# Mutations in a minibinder against an IS200/IS605 family transposase

The target was a bacterial IS200/IS605 family transposase.

Target sequence: MERDFVTLKTRNHSAYRLCYHLVLSMKYRHKCLSAEMLNRLEVIFTDLLVKWGGELIEFGGEPDHVHLLFEVDPTIRLSDLVKNLKSVSARKMRQEFAEQLRPFYWKPYFWNRAYGLMTTVGQANIETLLKYIENQDDPRQLRPPLTSE

Starting binder sequence: MTSAEIVRMLTQFVRNTIEFGKQQGMNLLVVEVFIAQAVRKRAKKRGLSDRDTEYVLDQATALVDQAIRELQ

In silico complex, binder last:
Amino acid sequence: MERDFVTLKTRNHSAYRLCYHLVLSMKYRHKCLSAEMLNRLEVIFTDLLVKWGGELIEFGGEPDHVHLLFEVDPTIRLSDLVKNLKSVSARKMRQEFAEQLRPFYWKPYFWNRAYGLMTTVGQANIETLLKYIENQDDPRQLRPPLTSE
Amino acid sequence: MTSAEIVRMLTQFVRNTIEFGKQQGMNLLVVEVFIAQAVRKRAKKRGLSDRDTEYVLDQATALVDQAIRELQ
């Protein structure tokens, strides 16, 4: 059951800043992200989230996608934030890594249109998923949920 | 355990976890991220080759994409 708003309101002001997991995958799922590109994306997203008054908490990726854990003020229109993160990062990456991206994209593509987003609170949260994953190998043991690694 | 048996076990883990995510109403792109992390950890623990690990991860991506299409 989703936590009620009264509990959230009685925390301090920082209780209104929600944490989100955002997943951005490469258009066509191309495996084109190098370690250097991932390092640059982390810097870009860090700077952008600061400009939006938020914070990048964790960043990781595979050659075909990235995931961000970030925090922002709950008054932020999340769709506007995600659009900005995608647009600015795609433009900078196409500009700075044009040679590396040329074999994969004949048009100015980068991210898929669809993205994944889940909160760290409420129903169907990340901790529920992590607990399920942990318990599949040993149903007789219950362990605390693991932090993201 | 043979490599083939490990691949089958991991693929079933992938299917089970996708189904759990669907049942819980989770975003399946996010579920895929955590599936991939778990697959890599379990494959390493079992000594699975990088080639076979990548095969399972490619299957996970395909199965997630299929599950997303079925929800539309």
């Amino acid at each position: 059951m989703e936590r009620d708003f009264v509990t959230l309101k009685t925390r301090n002001h920082s209780a209104y800043r929600l944490c989100y997991h955002l997943v951005l995958s490469m258009k066509y799922r191309h495996k084109c992200l190098s370690a250097e590109m991932l390092n640059r994306l982390e810097v870009i997203f860090t700077d952008l989230l600061v400009k939006w008054g938020g914070e990048l908490i964790e960043f990781g990726g595979e050659p075909d996608h990235v995931h961000l854990l970030f925090e922002v003020d709950p008054t932020i229109r999340l769709s506007d934030l995600v659009k900005n993160l995608k647009s600015v990062s795609a433009r900078k990456m196409r500009q700075e890594f044009a040679e590396q991206l040329r074999p994969f994209y004949w048009k100015p593509y980068f991210w898929n249109r669809a993205y994944g987003l889940m909160t760290t609170v409420g129903q169907a949260n990340i901790e529920t998923l992590l607990k399920y994953i942990e318990n599949q190998d040993d149903p007789r043991q219950l362990r605390p949920p693991l932090t993201s690694e | 355990m043979t490599s083939a048996e490990i691949v089958r076990m991991l693929t079933q883990f992938v299917r089970n976890t996708i189904e759990f995510g669907k049942q819980q109403g989770m975003n399946l792109l996010v579920v895929e991220v955590f599936i991939a992390q778990a697959v890599r950890k379990r494959a390493k623990k079992r000594g699975l080759s990088d080639r076979d690990t990548e095969y399972v991860l490619d299957q996970a991506t395909a199965l997630v994409d299929q599950a997303i299409r079925e929800l539309q």

All structures and changes in binding described here were computed, not measured.

## Round 1: N16→Y

Binder N16, in helix 1, hydrogen-bonded to the backbone of target Y132. The N16→Y variant outperformed the starting design in predicted binding and became the incumbent. The tyrosine lay against target L142, R143, P144 and P145, and binder M9, F13 and E19 also gained contacts near the target's C-terminus. The added surface may have outweighed the lost hydrogen bond.

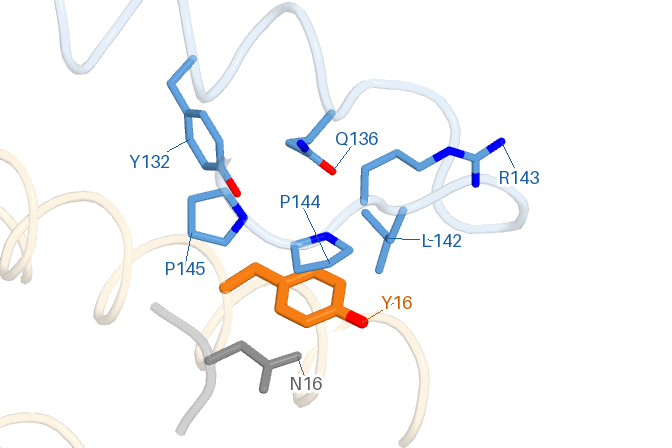
N16→Y near target Y132 and L142–P145, with the old side chain gray, the new one orange and target residues blue. Each close-up shows one of several predicted models, with close polar atoms joined by dashes; only those that persist from model to model count as bonds in the text.

## Round 2: F34→D

Binder F34, in helix 2, rested against target H21, I126, L129 and L130. Predicted binding after F34→D was far worse than the incumbent's. The variant could not be placed reliably, probably because a charged carboxylate suited this largely hydrophobic patch poorly.

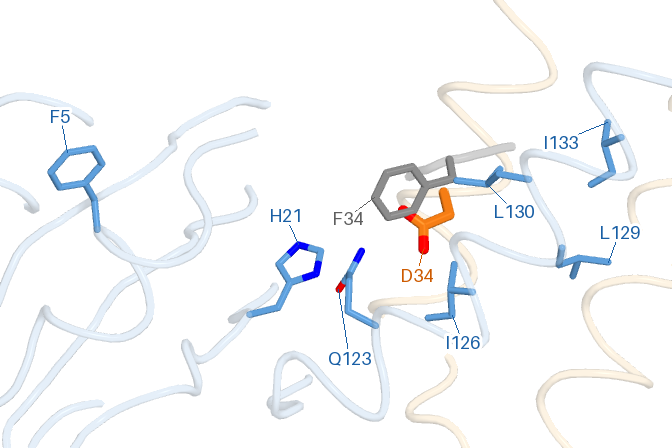
F34→D with target H21, I126, L129 and L130.

## Round 3: T61→Y

Binder T61, in helix 3, touched target R29. Once T61→Y was made, the modelled interaction was severely undermined. The tyrosine met target H65 instead. The ring may have been too bulky, although the contacts did not explain so large a loss.

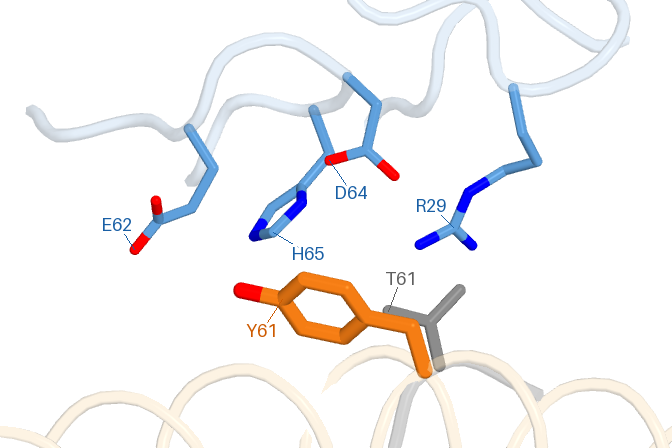
T61→Y with target R29, E62, D64 and H65.

## Round 4: N27→F

Binder N27, in the loop before helix 2, lay against target strand residues G116 and M118. The binder carrying N27→F fell far short of the incumbent in predicted binding. No dependable complex emerged, suggesting that a large side chain did not fit against the strand.

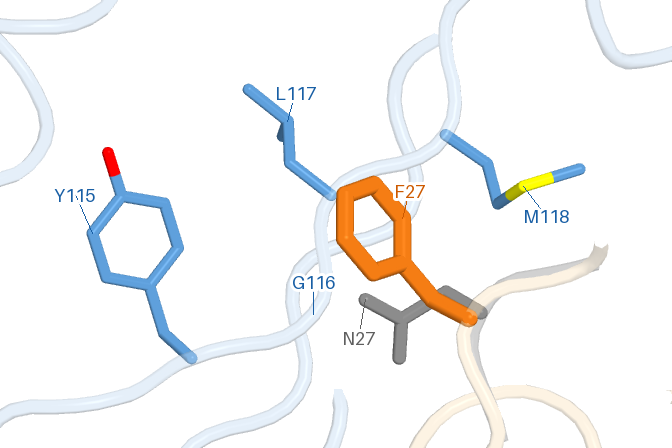
N27→F with target Y115–M118.

## Round 5: F20→I

Binder F20, in helix 1, contacted target T128, L129, Y132 and P145. The F20→I variant greatly underperformed the incumbent in computed binding. Its position on the target was uncertain, and a branched side chain presumably could not replace the broad, flat ring.

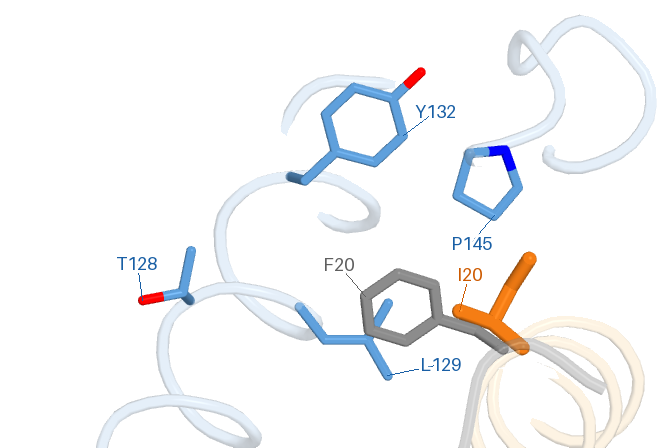
F20→I with target T128, L129, Y132 and P145.

## Round 6: N27→R

Binder N27 adjoined target G116 and M118. Binding after N27→R was predicted to be much worse than the incumbent's. As with phenylalanine, the docking was unreliable. The two replacements differed in chemistry, which pointed to limited room or to a role for asparagine in shaping the loop.

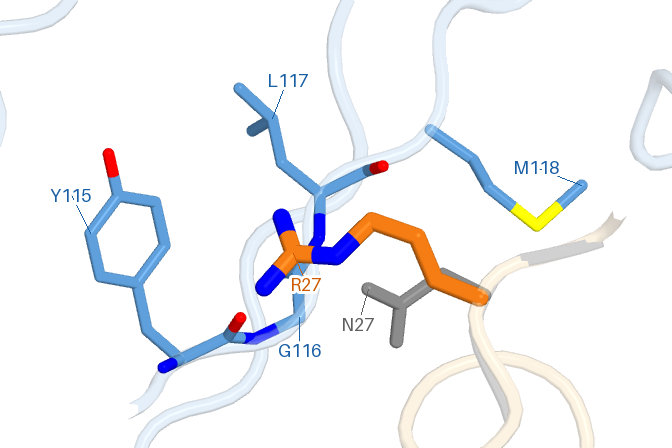
N27→R, laid onto the earlier design's pose, with target Y115–M118.

## Round 7: A36→R

Binder A36, in helix 2, only grazed target E62. With A36→R, the predicted interaction was strengthened, and N16→Y/A36→R became the incumbent. The arginine formed a salt bridge with target E62, and binder E54 paired with target K31. A long, positive side chain probably helped by reaching a carboxylate that alanine could not engage.

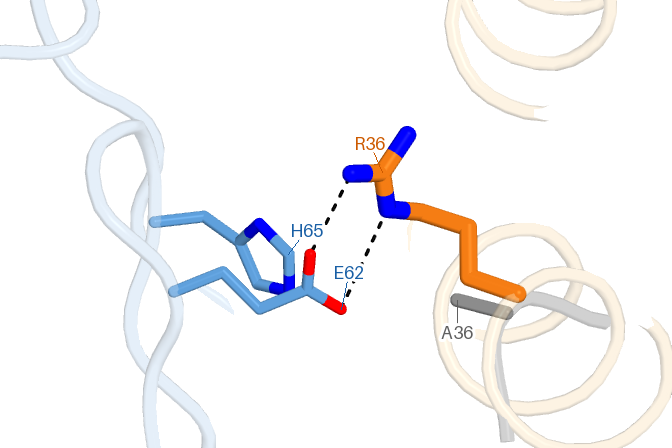
A36→R with target E62 and H65.

## Round 8: M9→A

Binder M9, in helix 1, touched target P139. The binder carrying M9→A roughly matched the incumbent in predicted binding and was not carried forward. Alanine still reached the proline, so methionine's extra length apparently added little.

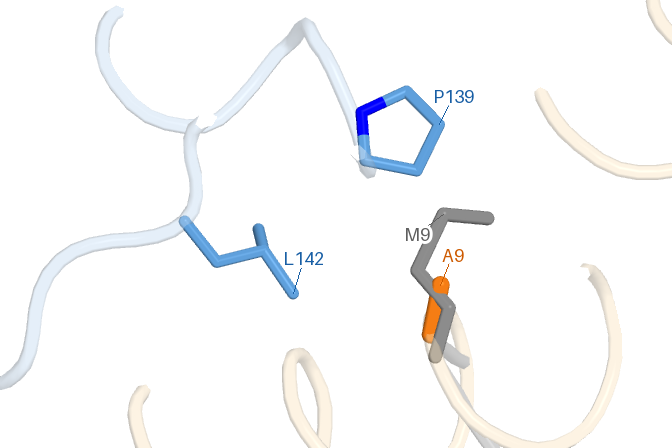
M9→A with target P139 and L142.

## Round 9: F13→Y

Binder F13, in helix 1, sat against target I133, Q136 and L142. The F13→Y variant underperformed the incumbent in modelled binding. Tyrosine kept target Q136 and L142, but both it and binder T17 lost target I133. Accommodating the hydroxyl may have eased the helix away from that hydrophobic residue.

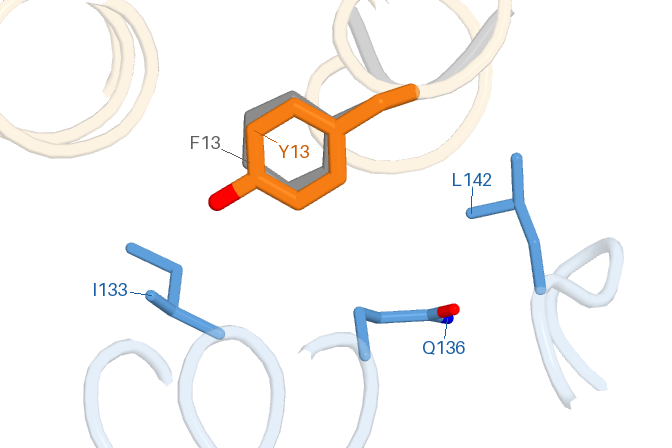
F13→Y with target I133, Q136 and L142.

## Round 10: L29→N

Binder L29, in helix 2, covered target V23, Y115 and G116. Computed binding after L29→N was far poorer than the incumbent's. No trustworthy binding arrangement was found. Despite its similar size, the polar amide was probably a poor substitute on this nonpolar surface.

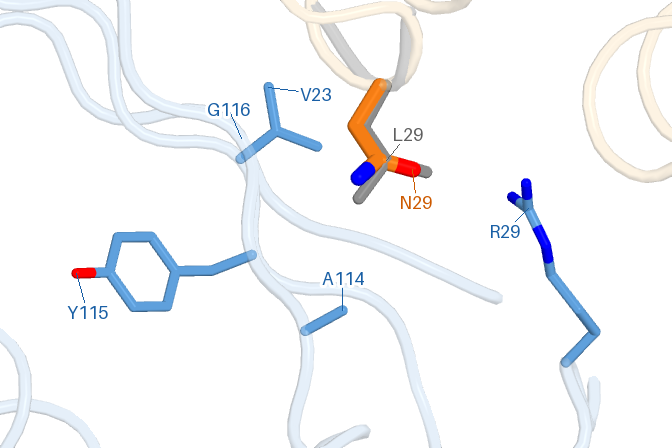
L29→N, laid onto the earlier design's pose, with target V23, R29 and A114–G116.

## Round 11: E19→D

Binder E19, in helix 1, touched target P145. Once E19→D was made, the predicted interaction was essentially preserved, and the incumbent stayed. Aspartate kept the charge and the proline contact, suggesting that length mattered little here.

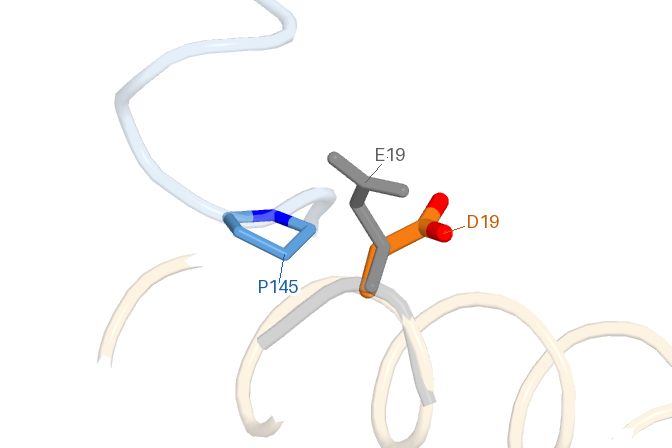
E19→D with target P145.

## Round 12: F20→Q

The ring of binder F20 spanned target T128, L129, Y132 and P145. The binder carrying F20→Q was predicted to bind far less well than the incumbent. Glutamine retained only target L129, and the binder shifted: its F13 and Y16 left target L142 and met target L130 and I133, respectively. The ring appeared to hold helix 1 in position.

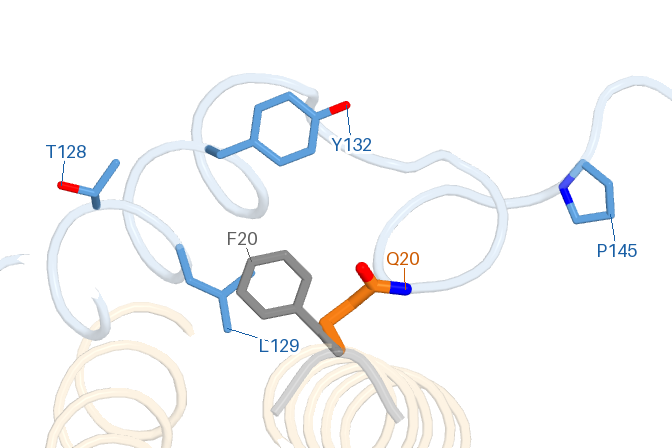
F20→Q with target T128, L129, Y132 and P145.

## Round 13: V33→A

Binder V33, in helix 2, contacted target strand residues V23 and H67. The V33→A variant fell behind the incumbent in predicted binding. Alanine merely brushed target V23, while binder R46 lost target P139 and binder E54 lost target K31. Removing valine's methyl groups likely left a gap over the sheet.

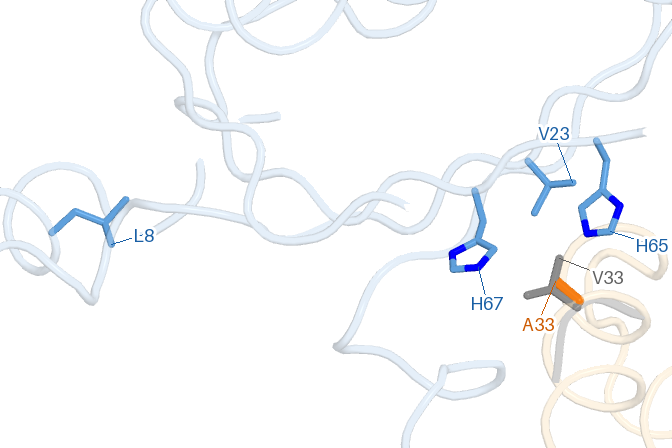
V33→A with target L8, V23, H65 and H67.

## Round 14: F34→V

In the incumbent, binder F34 lay on target I126, L129 and L130. Modelled binding after F34→V was worse than the incumbent's. Valine reached only target L129, and a new contact between binder A38 and target I133 did not compensate. Valine was hydrophobic but seemingly too small for the patch.

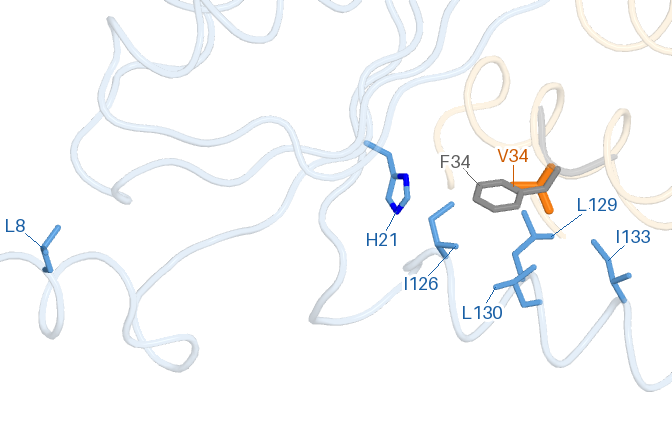
F34→V with target H21, I126, L129, L130 and I133.

## Round 15: D65→Q

Binder D65, in helix 3, formed a salt bridge with target R29. With D65→Q, the computed interaction was strengthened, making N16→Y/A36→R/D65→Q the incumbent. Glutamine only skimmed target R29, binder T61 lost that residue, and binder F13 lost target L142. These changes did not explain the gain.

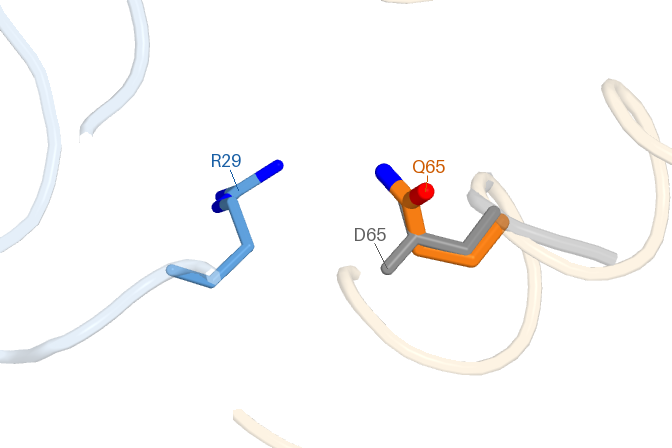
D65→Q with target R29.

## Round 16: T17→S

Binder T17, in helix 1, nestled against target Y132 and I133. The binder carrying T17→S greatly underperformed the incumbent in predicted binding. Serine held no lasting contact. Binder M26 lost target A124 and binder R42 lost target Q136, although binder R36 gained target H65. Threonine's methyl group was probably important for a close fit.

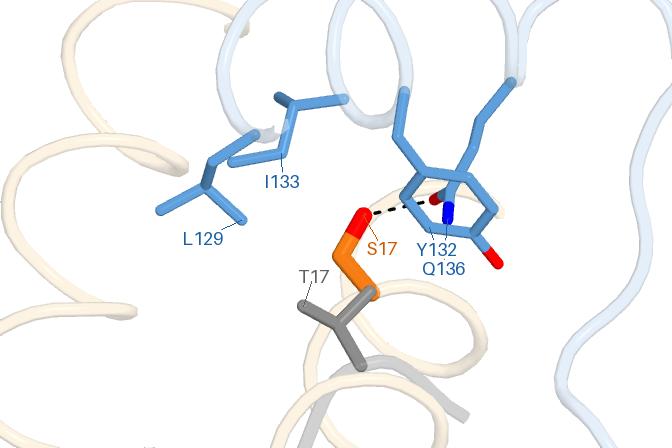
T17→S with target L129, Y132, I133 and Q136.

## Round 17: F20→V

In this incumbent, binder F20 touched target T128, L129 and Y132. The F20→V variant trailed far behind it in predicted binding. Valine kept only target L129, and binder F13 moved from target Q136 to L130. The rearrangement resembled that with glutamine, implicating loss of the ring more than polarity.

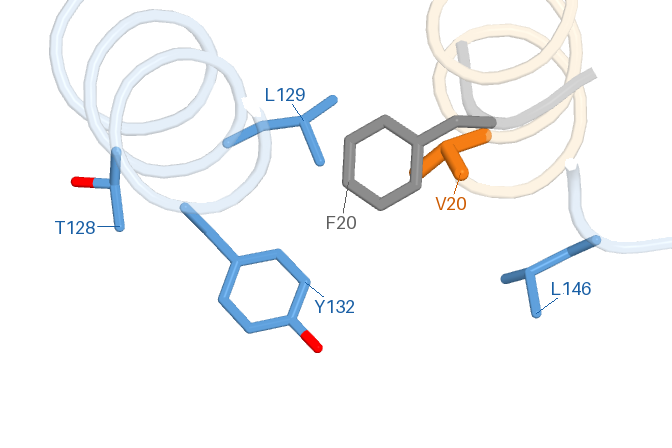
F20→V with target T128, L129, Y132 and L146.

## Round 18: F20→L

Binder F20 bridged target T128, L129 and Y132. Binding after F20→L was computed to be far worse than the incumbent's. Leucine touched target L129 and P145, binder F13 again moved to target L130, and binder T17 lost target Y132 and I133. Even a sizeable aliphatic side chain apparently could not seat helix 1 as the ring did.

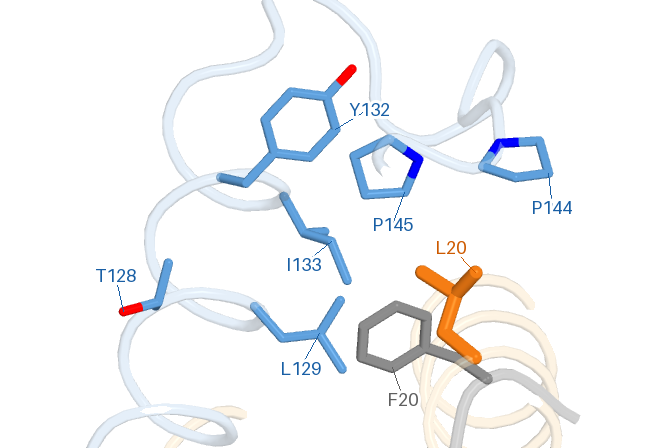
F20→L with target T128, L129, Y132, I133, P144 and P145.

## Round 19: F34→L

Binder F34 contacted target H21, I126, L129 and L130. Once F34→L was made, the predicted interaction was weakened. Leucine kept the hydrophobic partners but missed target H21. Together with aspartate and valine, this suggested that the site favored both nonpolar character and phenylalanine's bulk.

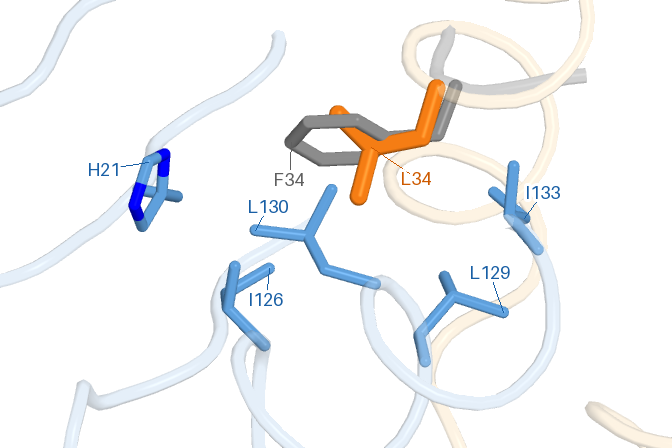
F34→L with target H21, I126, L129, L130 and I133.

## Best design

The best design carried N16→Y/A36→R/D65→Q. It far outperformed the starting binder in predicted binding, and its interface was modelled with confidence. The contacts first seen for binder Y16 were not evident in the final model, leaving the basis of that gain uncertain.

Final binder sequence: MTSAEIVRMLTQFVRYTIEFGKQQGMNLLVVEVFIRQAVRKRAKKRGLSDRDTEYVLDQATALVQQAIRELQ

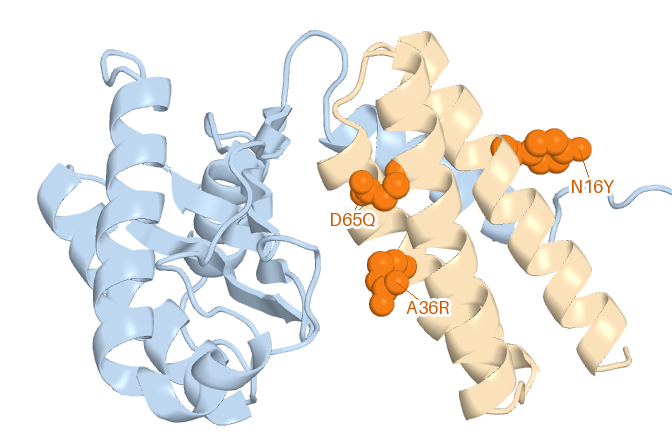
The final complex, with the target pale blue, the binder pale orange and side chains that differ from the start as orange spheres.

## What the predictions favored

The predictions favored a closely fitted hydrophobic core against the target helix spanning I126–I133. Binder F20 and F34 each did best as phenylalanine, with F20 especially intolerant of replacement. Binder F13 did better without a hydroxyl, and T17 did far better with its methyl group. Over target V23 and the neighboring strands, the models preferred nonpolar L29 and V33 in the binder, and the compact N27 in its loop. Binder M26, V30 and V31 also lined the core but were not varied.

Around the core, the models favored tyrosine at binder position 16, arginine at 36 facing target E62, and glutamine over aspartate at 65, even at the cost of a salt bridge. Binder E32, R40, R42 and D58 paired with target R29, E62, D137 and K31, respectively, though their contributions were untested. Binder positions 9 and 19 tolerated the shorter side chains tried. The predictions argued against shrinking core side chains, making them more polar, or adding bulk at binder positions 27 and 61.